Q: The target is a GAF domain-containing protein from Actinomycetota, possibly just one domain of it.

Target sequence: MSTPDADELLRQAVATLAVREDCAWAGIFFVEEDRLVLGPEAGTPDPGRRTTVPVVWRDTRVAELAADGAVDPADLETVAAEIADLCLVGWDTGGESWES

Starting nanobody, numbered sequentially: EVQLVESGGGLVQPGGSLRLSCTTSTSLIFLYDLGWYRQAPGKQRELVASIDYNGDTEYADSMKGRFTISRDNARNTVFLEMNNLTTEDTAVYYCNAERVIPLEGEYDYWGQGTQVTVSS

The two are predicted to dock like this:
Amino acid sequence: MSTPDADELLRQAVATLAVREDCAWAGIFFVEEDRLVLGPEAGTPDPGRRTTVPVVWRDTRVAELAADGAVDPADLETVAAEIADLCLVGWDTGGESWES
Amino acid sequence: EVQLVESGGGLVQPGGSLRLSCTTSTSLIFLYDLGWYRQAPGKQRELVASIDYNGDTEYADSMKGRFTISRDNARNTVFLEMNNLTTEDTAVYYCNAERVIPLEGEYDYWGQGTQVTVSS
């Protein structure tokens, strides 16, 4: 893709979450084959306070978005919906193709 | 869906200044190229200024030096500073957001516009 770098936009998304007062850390785990692989992340992890929501594109989970702290899951779901297609651009194999 | 709300329009004397603001409903405004357009009665809508996701700006020739577009990604807001206004600047000004990686079907969002009237 010769347009904006999806990885850079995803890094900005997690960085935006991590500057919230109620968020210590945010990260995106990509679905690669049958496992989750941590990609972009920002902040200082606090796994005991982690909330995770699925990132879904056309009925397929392509990633999981996680945040540590007290972030409202509804806020995470909104972000997950806005970045779902970007997770496809970084996805190498076996996943659903973006079509619309 | 992204909702855009313009503010800051009004009546101003020639030579005056106005600052337009456009607040967006997305928390991820950095996903968007942003712009201001205007439309005077009986004329086609025209680009005033745009600012892409990297912060690079473009201005219509007649606006250069008088208008400044800027974006505040932390506040999900885009601005237009308008200086040295003339009656030729009277128009409805529209905020626009276009997703940098388009999703089919919903790629351009527009506000309902704010009226700028330059009159002595």

A: All structures and binding outcomes here are computed predictions, and none is a measurement.

Q: What happens to binding with L31Y in the binder?

A: It likely drops sharply. Leu31 in CDR1 rests against target Leu9, and with tyrosine there is no reliable pose. The larger ring may not fit beside that helix.

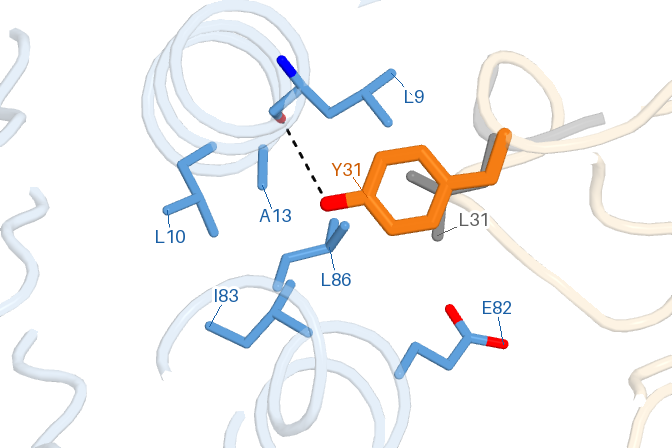
L31Y near target Leu9, Ala13 and Ile83, with the old side chain gray, the new one orange and target residues blue. Only one of the repeated predictions is pictured each time, with dashes for its possible hydrogen bonds; the description keeps to bonds found in a majority of the models.

Q: Is binding preserved with F30W?

A: No, it is predicted to fall steeply. Phe30 in CDR1 lies across target Leu9, Gln12 and Ala13. Tryptophan leaves the placement uncertain, suggesting that being aromatic is not enough.

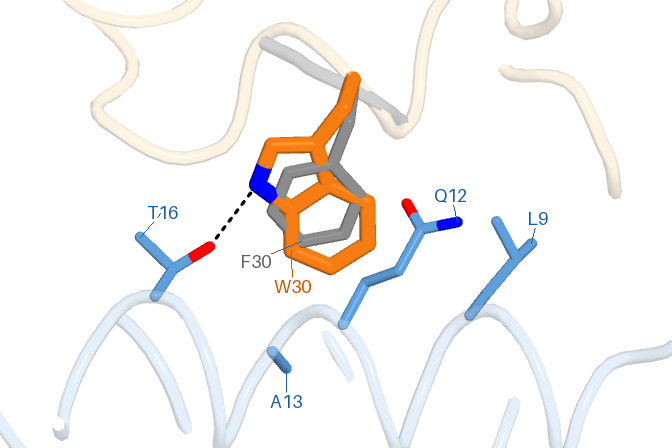
F30W beside target Leu9, Gln12, Ala13 and Thr16.

Q: Would L31A strengthen the grip?

A: Yes, in the model, and this becomes the running best. Alanine still touches target Leu9. Binder Ser27 gains a backbone hydrogen bond to Glu82, Leu28 reaches Ile83, and Arg99 meets Leu86. A smaller side chain may let the loops settle closer.

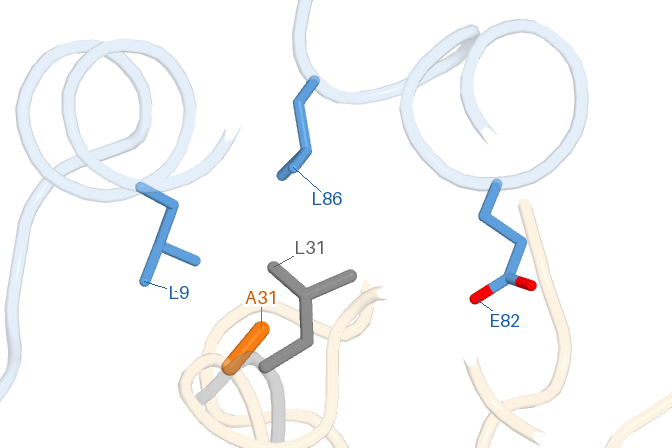
L31A with target Leu9, Glu82 and Leu86.

Q: What does F30N do to that new running best?

A: Binding likely falls a long way, with no dependable pose. A short polar amide is probably a poor substitute for the phenyl ring covering target Leu9 and Ala13.

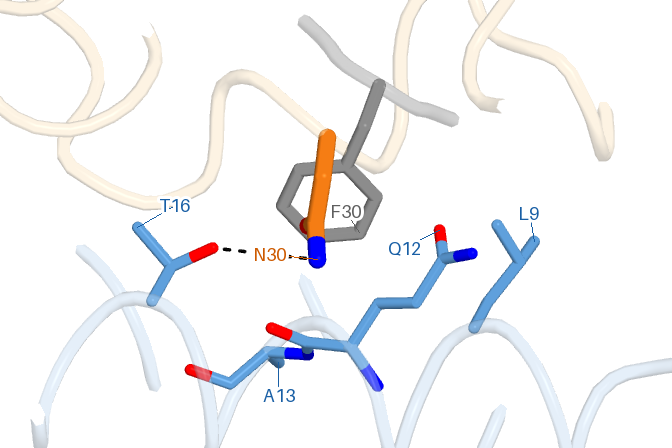
F30N beside target Leu9, Gln12 and Ala13.

Q: Does binding hold with L28Q/D56H?

A: No, predicted binding is much weaker and the pose uncertain. Leu28 in CDR1 sits against target Ala13, Glu82 and Ile83, while Asp56 in CDR2 has no steady contact. Losing the hydrophobic leucine is the likelier cause, though the replacements are not separated.

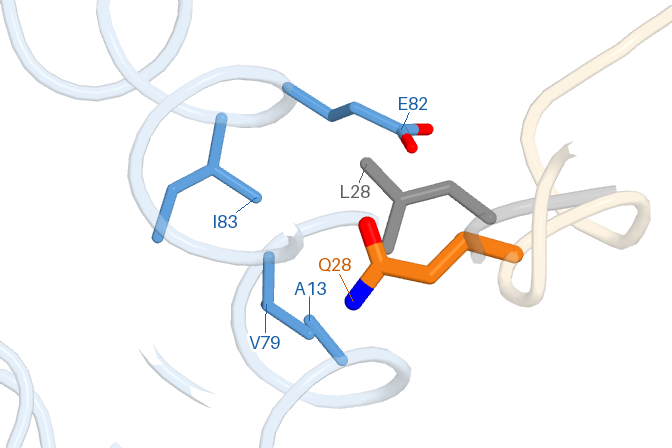
L28Q, overlaid on the earlier pose, near target Ala13, Glu82 and Ile83.

Q: Would I101L/P102G/E106R in CDR3 tighten the hold?

A: Yes, it is expected to, and all three carry forward. Leu101 keeps isoleucine's contacts with target Asp5, Ala6, Leu9 and Leu86 and adds Trp98. Positions 102 and 106 had no steady partner; now Gly102 bonds backbone to backbone with target Glu99, which Arg106 grazes.

Binder Ser27 adds a hydrogen bond to Glu82, although Tyr53, Arg99 and Val100 lose some packing. Flexibility and a better charge match with this acidic target may help, but no single replacement can be credited.

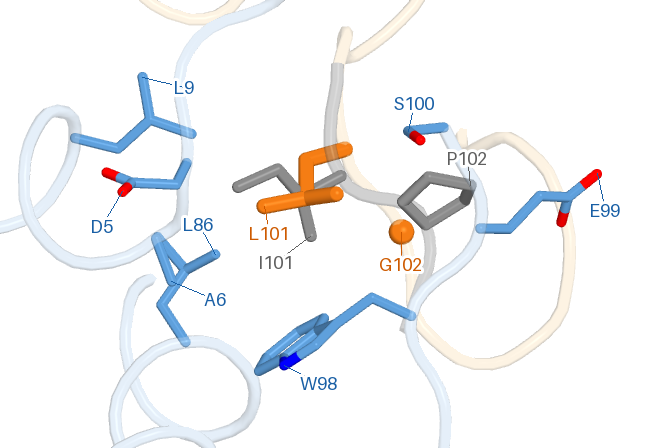
I101L and P102G with target Ala6, Leu9, Leu86, Trp98 and Glu99.

Q: How does binding respond to Y53H/E104G?

A: It likely rises, giving a new running best. In CDR2, histidine keeps tyrosine's hydrogen bond to the target Ser2 backbone and its packing on Pro4. Binder Glu104 had a salt bridge with target Arg58 but sat near the like-charged Glu96; glycine gives up both and bonds to Asp85 through its backbone.

Binder Arg99 and Leu103 now touch Leu86, and Val100 touches Leu9, while contacts with target Trp57, Trp98 and Glu99 disappear. Closer seating on the helices may outweigh those losses, though either replacement could be responsible.

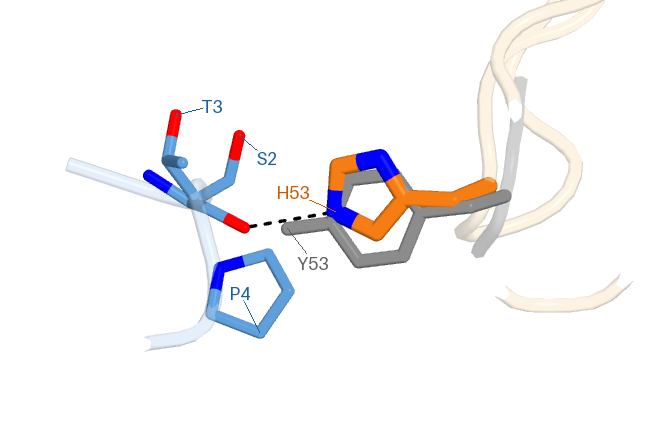
Y53H beside target Ser2, Thr3 and Pro4.

Q: Is binding maintained with L28H/V100I/L101R?

A: No, a large loss is predicted, with no trustworthy pose. Leu28 lies against target Glu82 and Ile83, Val100 against Pro4 and Leu9, and Leu101 against Ala6, Leu9 and Leu86. Putting a charge among those leucines looks costly, but the other replacements may contribute.

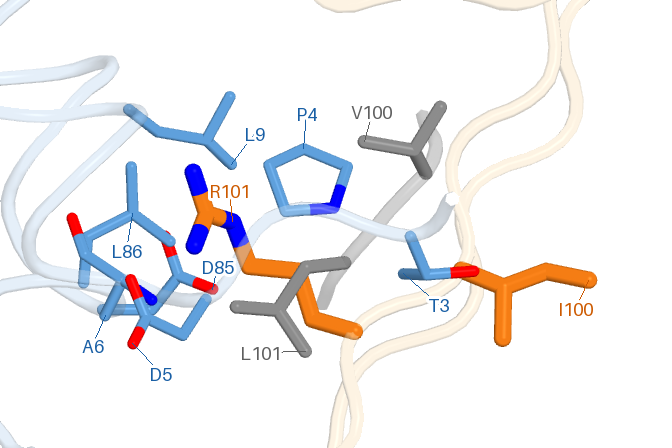
L101R and V100I, overlaid on the earlier pose, near target Pro4, Leu9 and Leu86.

Q: Would G105V improve the grip?

A: No, the modelled grip is far weaker and the pose unresolved. Gly105 has no steady target contact, so lost contacts cannot explain this. CDR3 may need a backbone shape that glycine adopts easily.

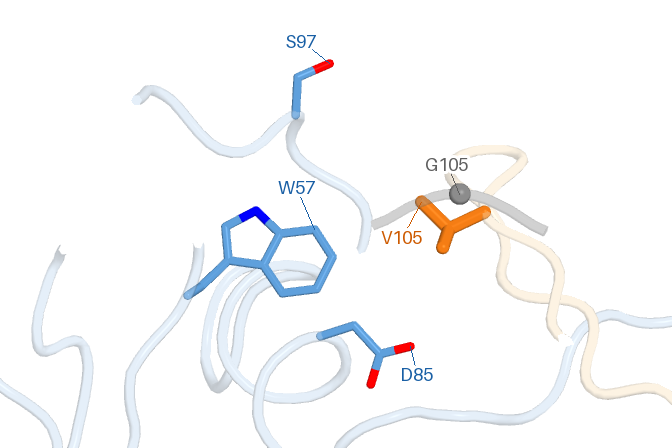
G105V near target Trp57, Asp85 and Ser97.

Q: What happens with A31L/L103G?

A: Binding likely declines greatly. Leu103 packs against target Asp85 and Leu86 and makes a backbone hydrogen bond to Asp85, whereas glycine only brushes Trp98. Leu31 keeps Leu9 and adds Glu82, but CDR1 rearranges: despite new contacts from Leu28, Phe30 and Tyr32, Ser27 loses Glu82 and Leu28 loses Ile83. Both replacements probably cost something.

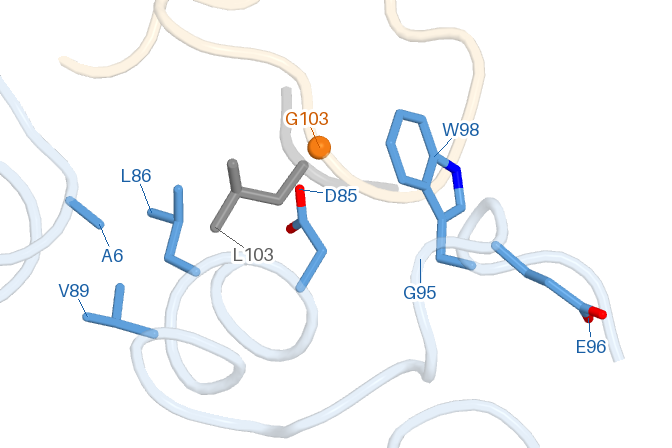
L103G with target Asp85, Leu86 and Trp98.

Q: Is binding retained with F30I/N54D/Y107D?

A: No, it is computed to be far lower, without a convincing pose. Phe30 gives up its ring over target Leu9, Gln12 and Ala13, while Asn54 only grazes Ser2. Tyr107 packs on and hydrogen-bonds to target Asp85, which an aspartate would probably repel. The blame cannot be divided.

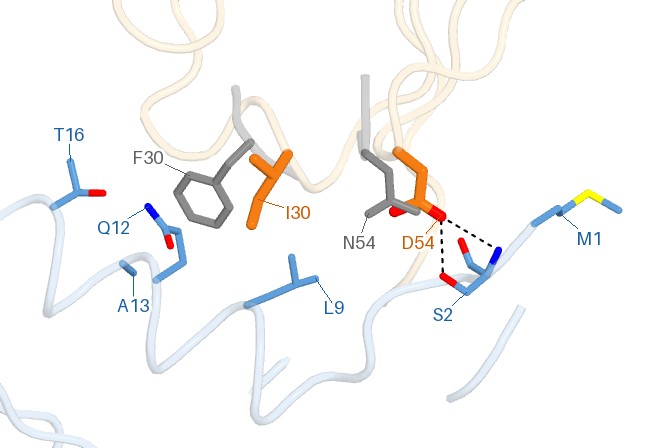
F30I and N54D near target Ser2, Leu9, Gln12 and Ala13.

Q: Would R99K/V100E make the hold firmer?

A: No, predicted binding weakens greatly and no clear pose emerges. Arg99 forms a salt bridge with target Asp85, bonds to the Glu82 backbone and touches Leu86. Lysine keeps the charge but may not span these partners, and glutamate puts a charge where Val100 meets Pro4 and Leu9.

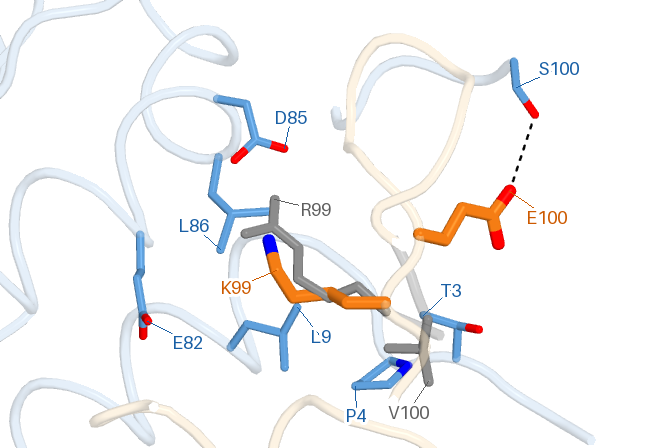
R99K and V100E with target Pro4, Leu9, Glu82 and Asp85.

Q: Where does binding go with G104L/G105F?

A: Likely far down, with the placement uncertain. Gly104 bonds to target Asp85 through its backbone, and Gly105 has no steady partner. Bulky side chains may distort the turn that presents this bond.

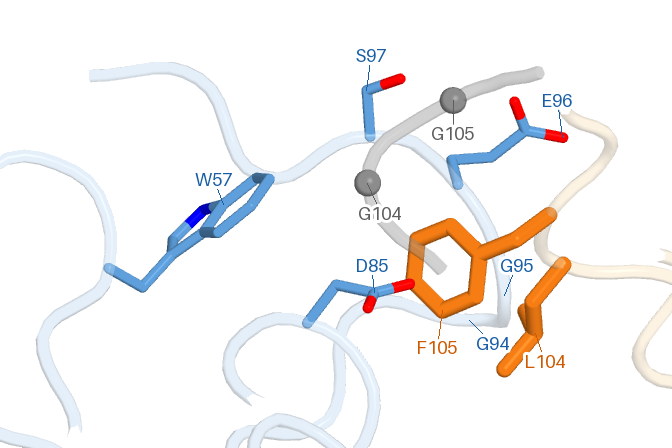
G104L and G105F, overlaid on the earlier pose, near target Trp57, Asp85 and Glu96.

Q: Does binding survive F30P/G105L/Y107F?

A: It is predicted to fall heavily, with no reliable pose. Proline removes the ring covering target Leu9 and constrains CDR1, leucine replaces the flexible Gly105, and phenylalanine lacks tyrosine's hydroxyl for bonding to Asp85. Other replacements at 30 and 105 already do badly alone, so the hydroxyl's worth is unclear.

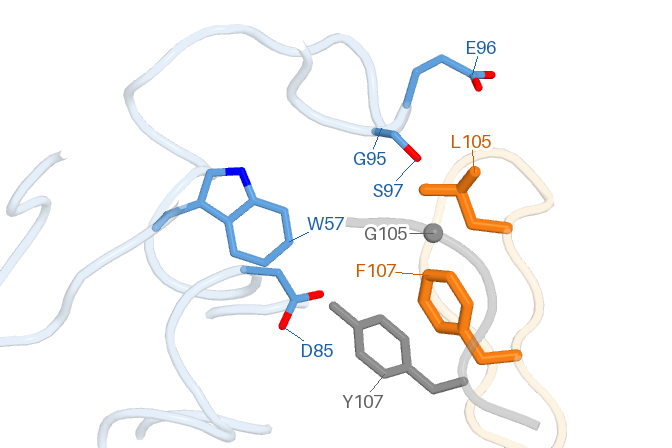
Y107F and G105L, overlaid on the earlier pose, near target Trp57 and Asp85.

Q: Would L28N strengthen binding?

A: No, the model gives much weaker binding and no settled pose. Asparagine is near leucine in size but polar, suggesting that the spot against target Glu82 and Ile83 needs a hydrophobic side chain.

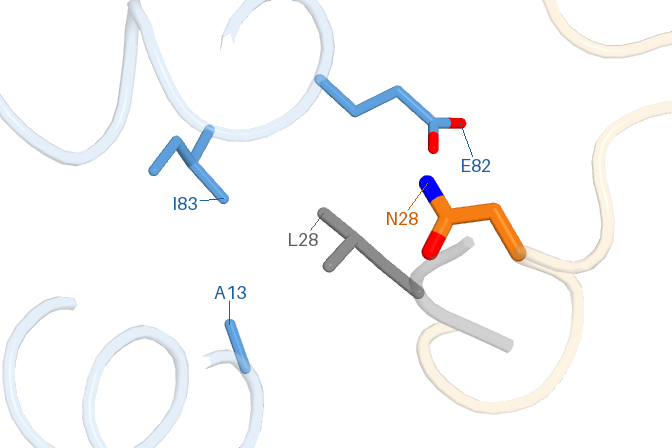
L28N, overlaid on the earlier pose, with target Ala13, Glu82 and Ile83.

Q: What follows from A31L/L101I?

A: Binding likely goes down, though less drastically. Both restore starting residues. Ile101 keeps target Ala6, Leu9 and Leu86, trading Asp5 for Trp98 and Ser100. Leu31 again adds Glu82 to its Leu9 contact, and again Ser27 loses Glu82 and Leu28 loses Ile83, despite other CDR1 gains. That repetition suggests alanine seats the loop better.

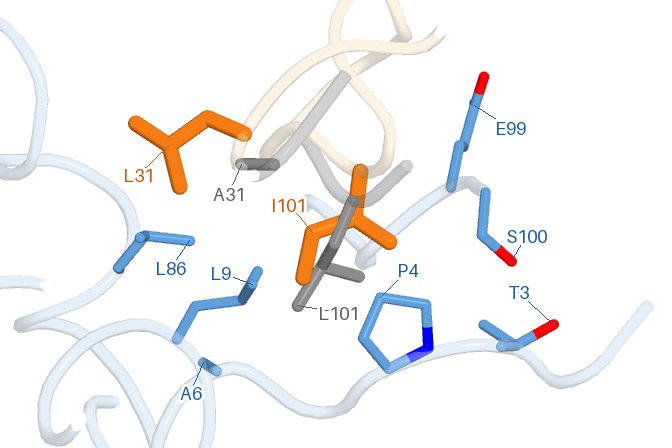
L101I and A31L with target Ala6, Leu9 and Leu86.

Q: Is binding preserved with L28R/N54D?

A: No, a steep drop is expected, with no dependable pose. Arginine might seem suited to target Glu82, but it replaces leucine's hydrophobic contact with Ile83. Asn54 only skims Ser2, and the effect of aspartate there is not isolated.

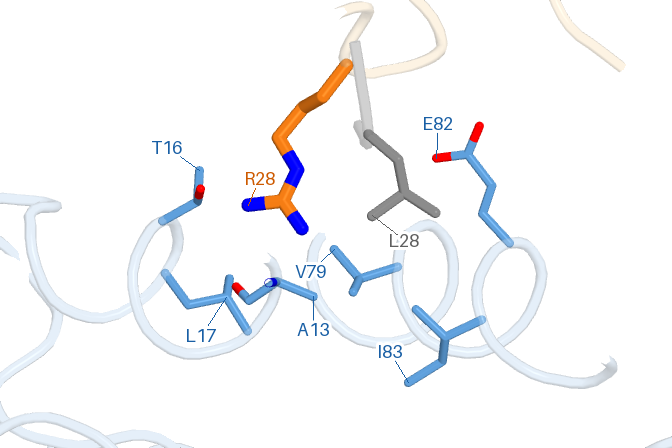
L28R, overlaid on the earlier pose, near target Ala13, Glu82 and Ile83.

Q: Which design is best overall?

A: The one carrying L31A/Y53H/I101L/P102G/E104G/E106R. It is predicted to bind far better than the start, with a confidently modelled interface.

Final sequence: EVQLVESGGGLVQPGGSLRLSCTTSTSLIFAYDLGWYRQAPGKQRELVASIDHNGDTEYADSMKGRFTISRDNARNTVFLEMNNLTTEDTAVYYCNAERVLGLGGRYDYWGQGTQVTVSS

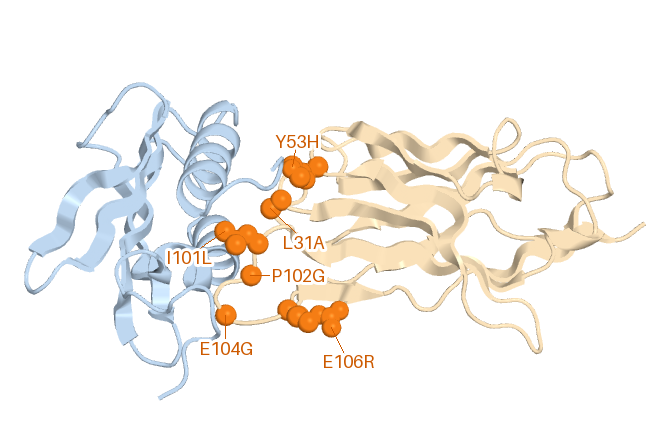
The final complex, target pale blue and binder pale orange, with side chains that differ from the start as orange spheres.

Q: What does this target want from a binder?

A: The predictions favor hydrophobic cover for the helical surface around target Leu9, Ala13, Ile83 and Leu86. CDR1 supplies Leu28, Phe30 and a small Ala31, and CDR3 supplies Val100, Leu101 and Leu103.

They also favor polar partners for the neighboring acids: binder Thr26 and Ser27 for Glu82, and Arg99, Tyr107 and the backbone of 103 and 104 for Asp85. His53 meets target Ser2 and Pro4 at the edge.

They argue against polar residues at binder position 28, bulk at 31, and replacing Phe30 or Gly105. On the weaker evidence of combined replacements, they also disfavor charges at 100 or 101, bulk at 104, and losing Leu103's side chain.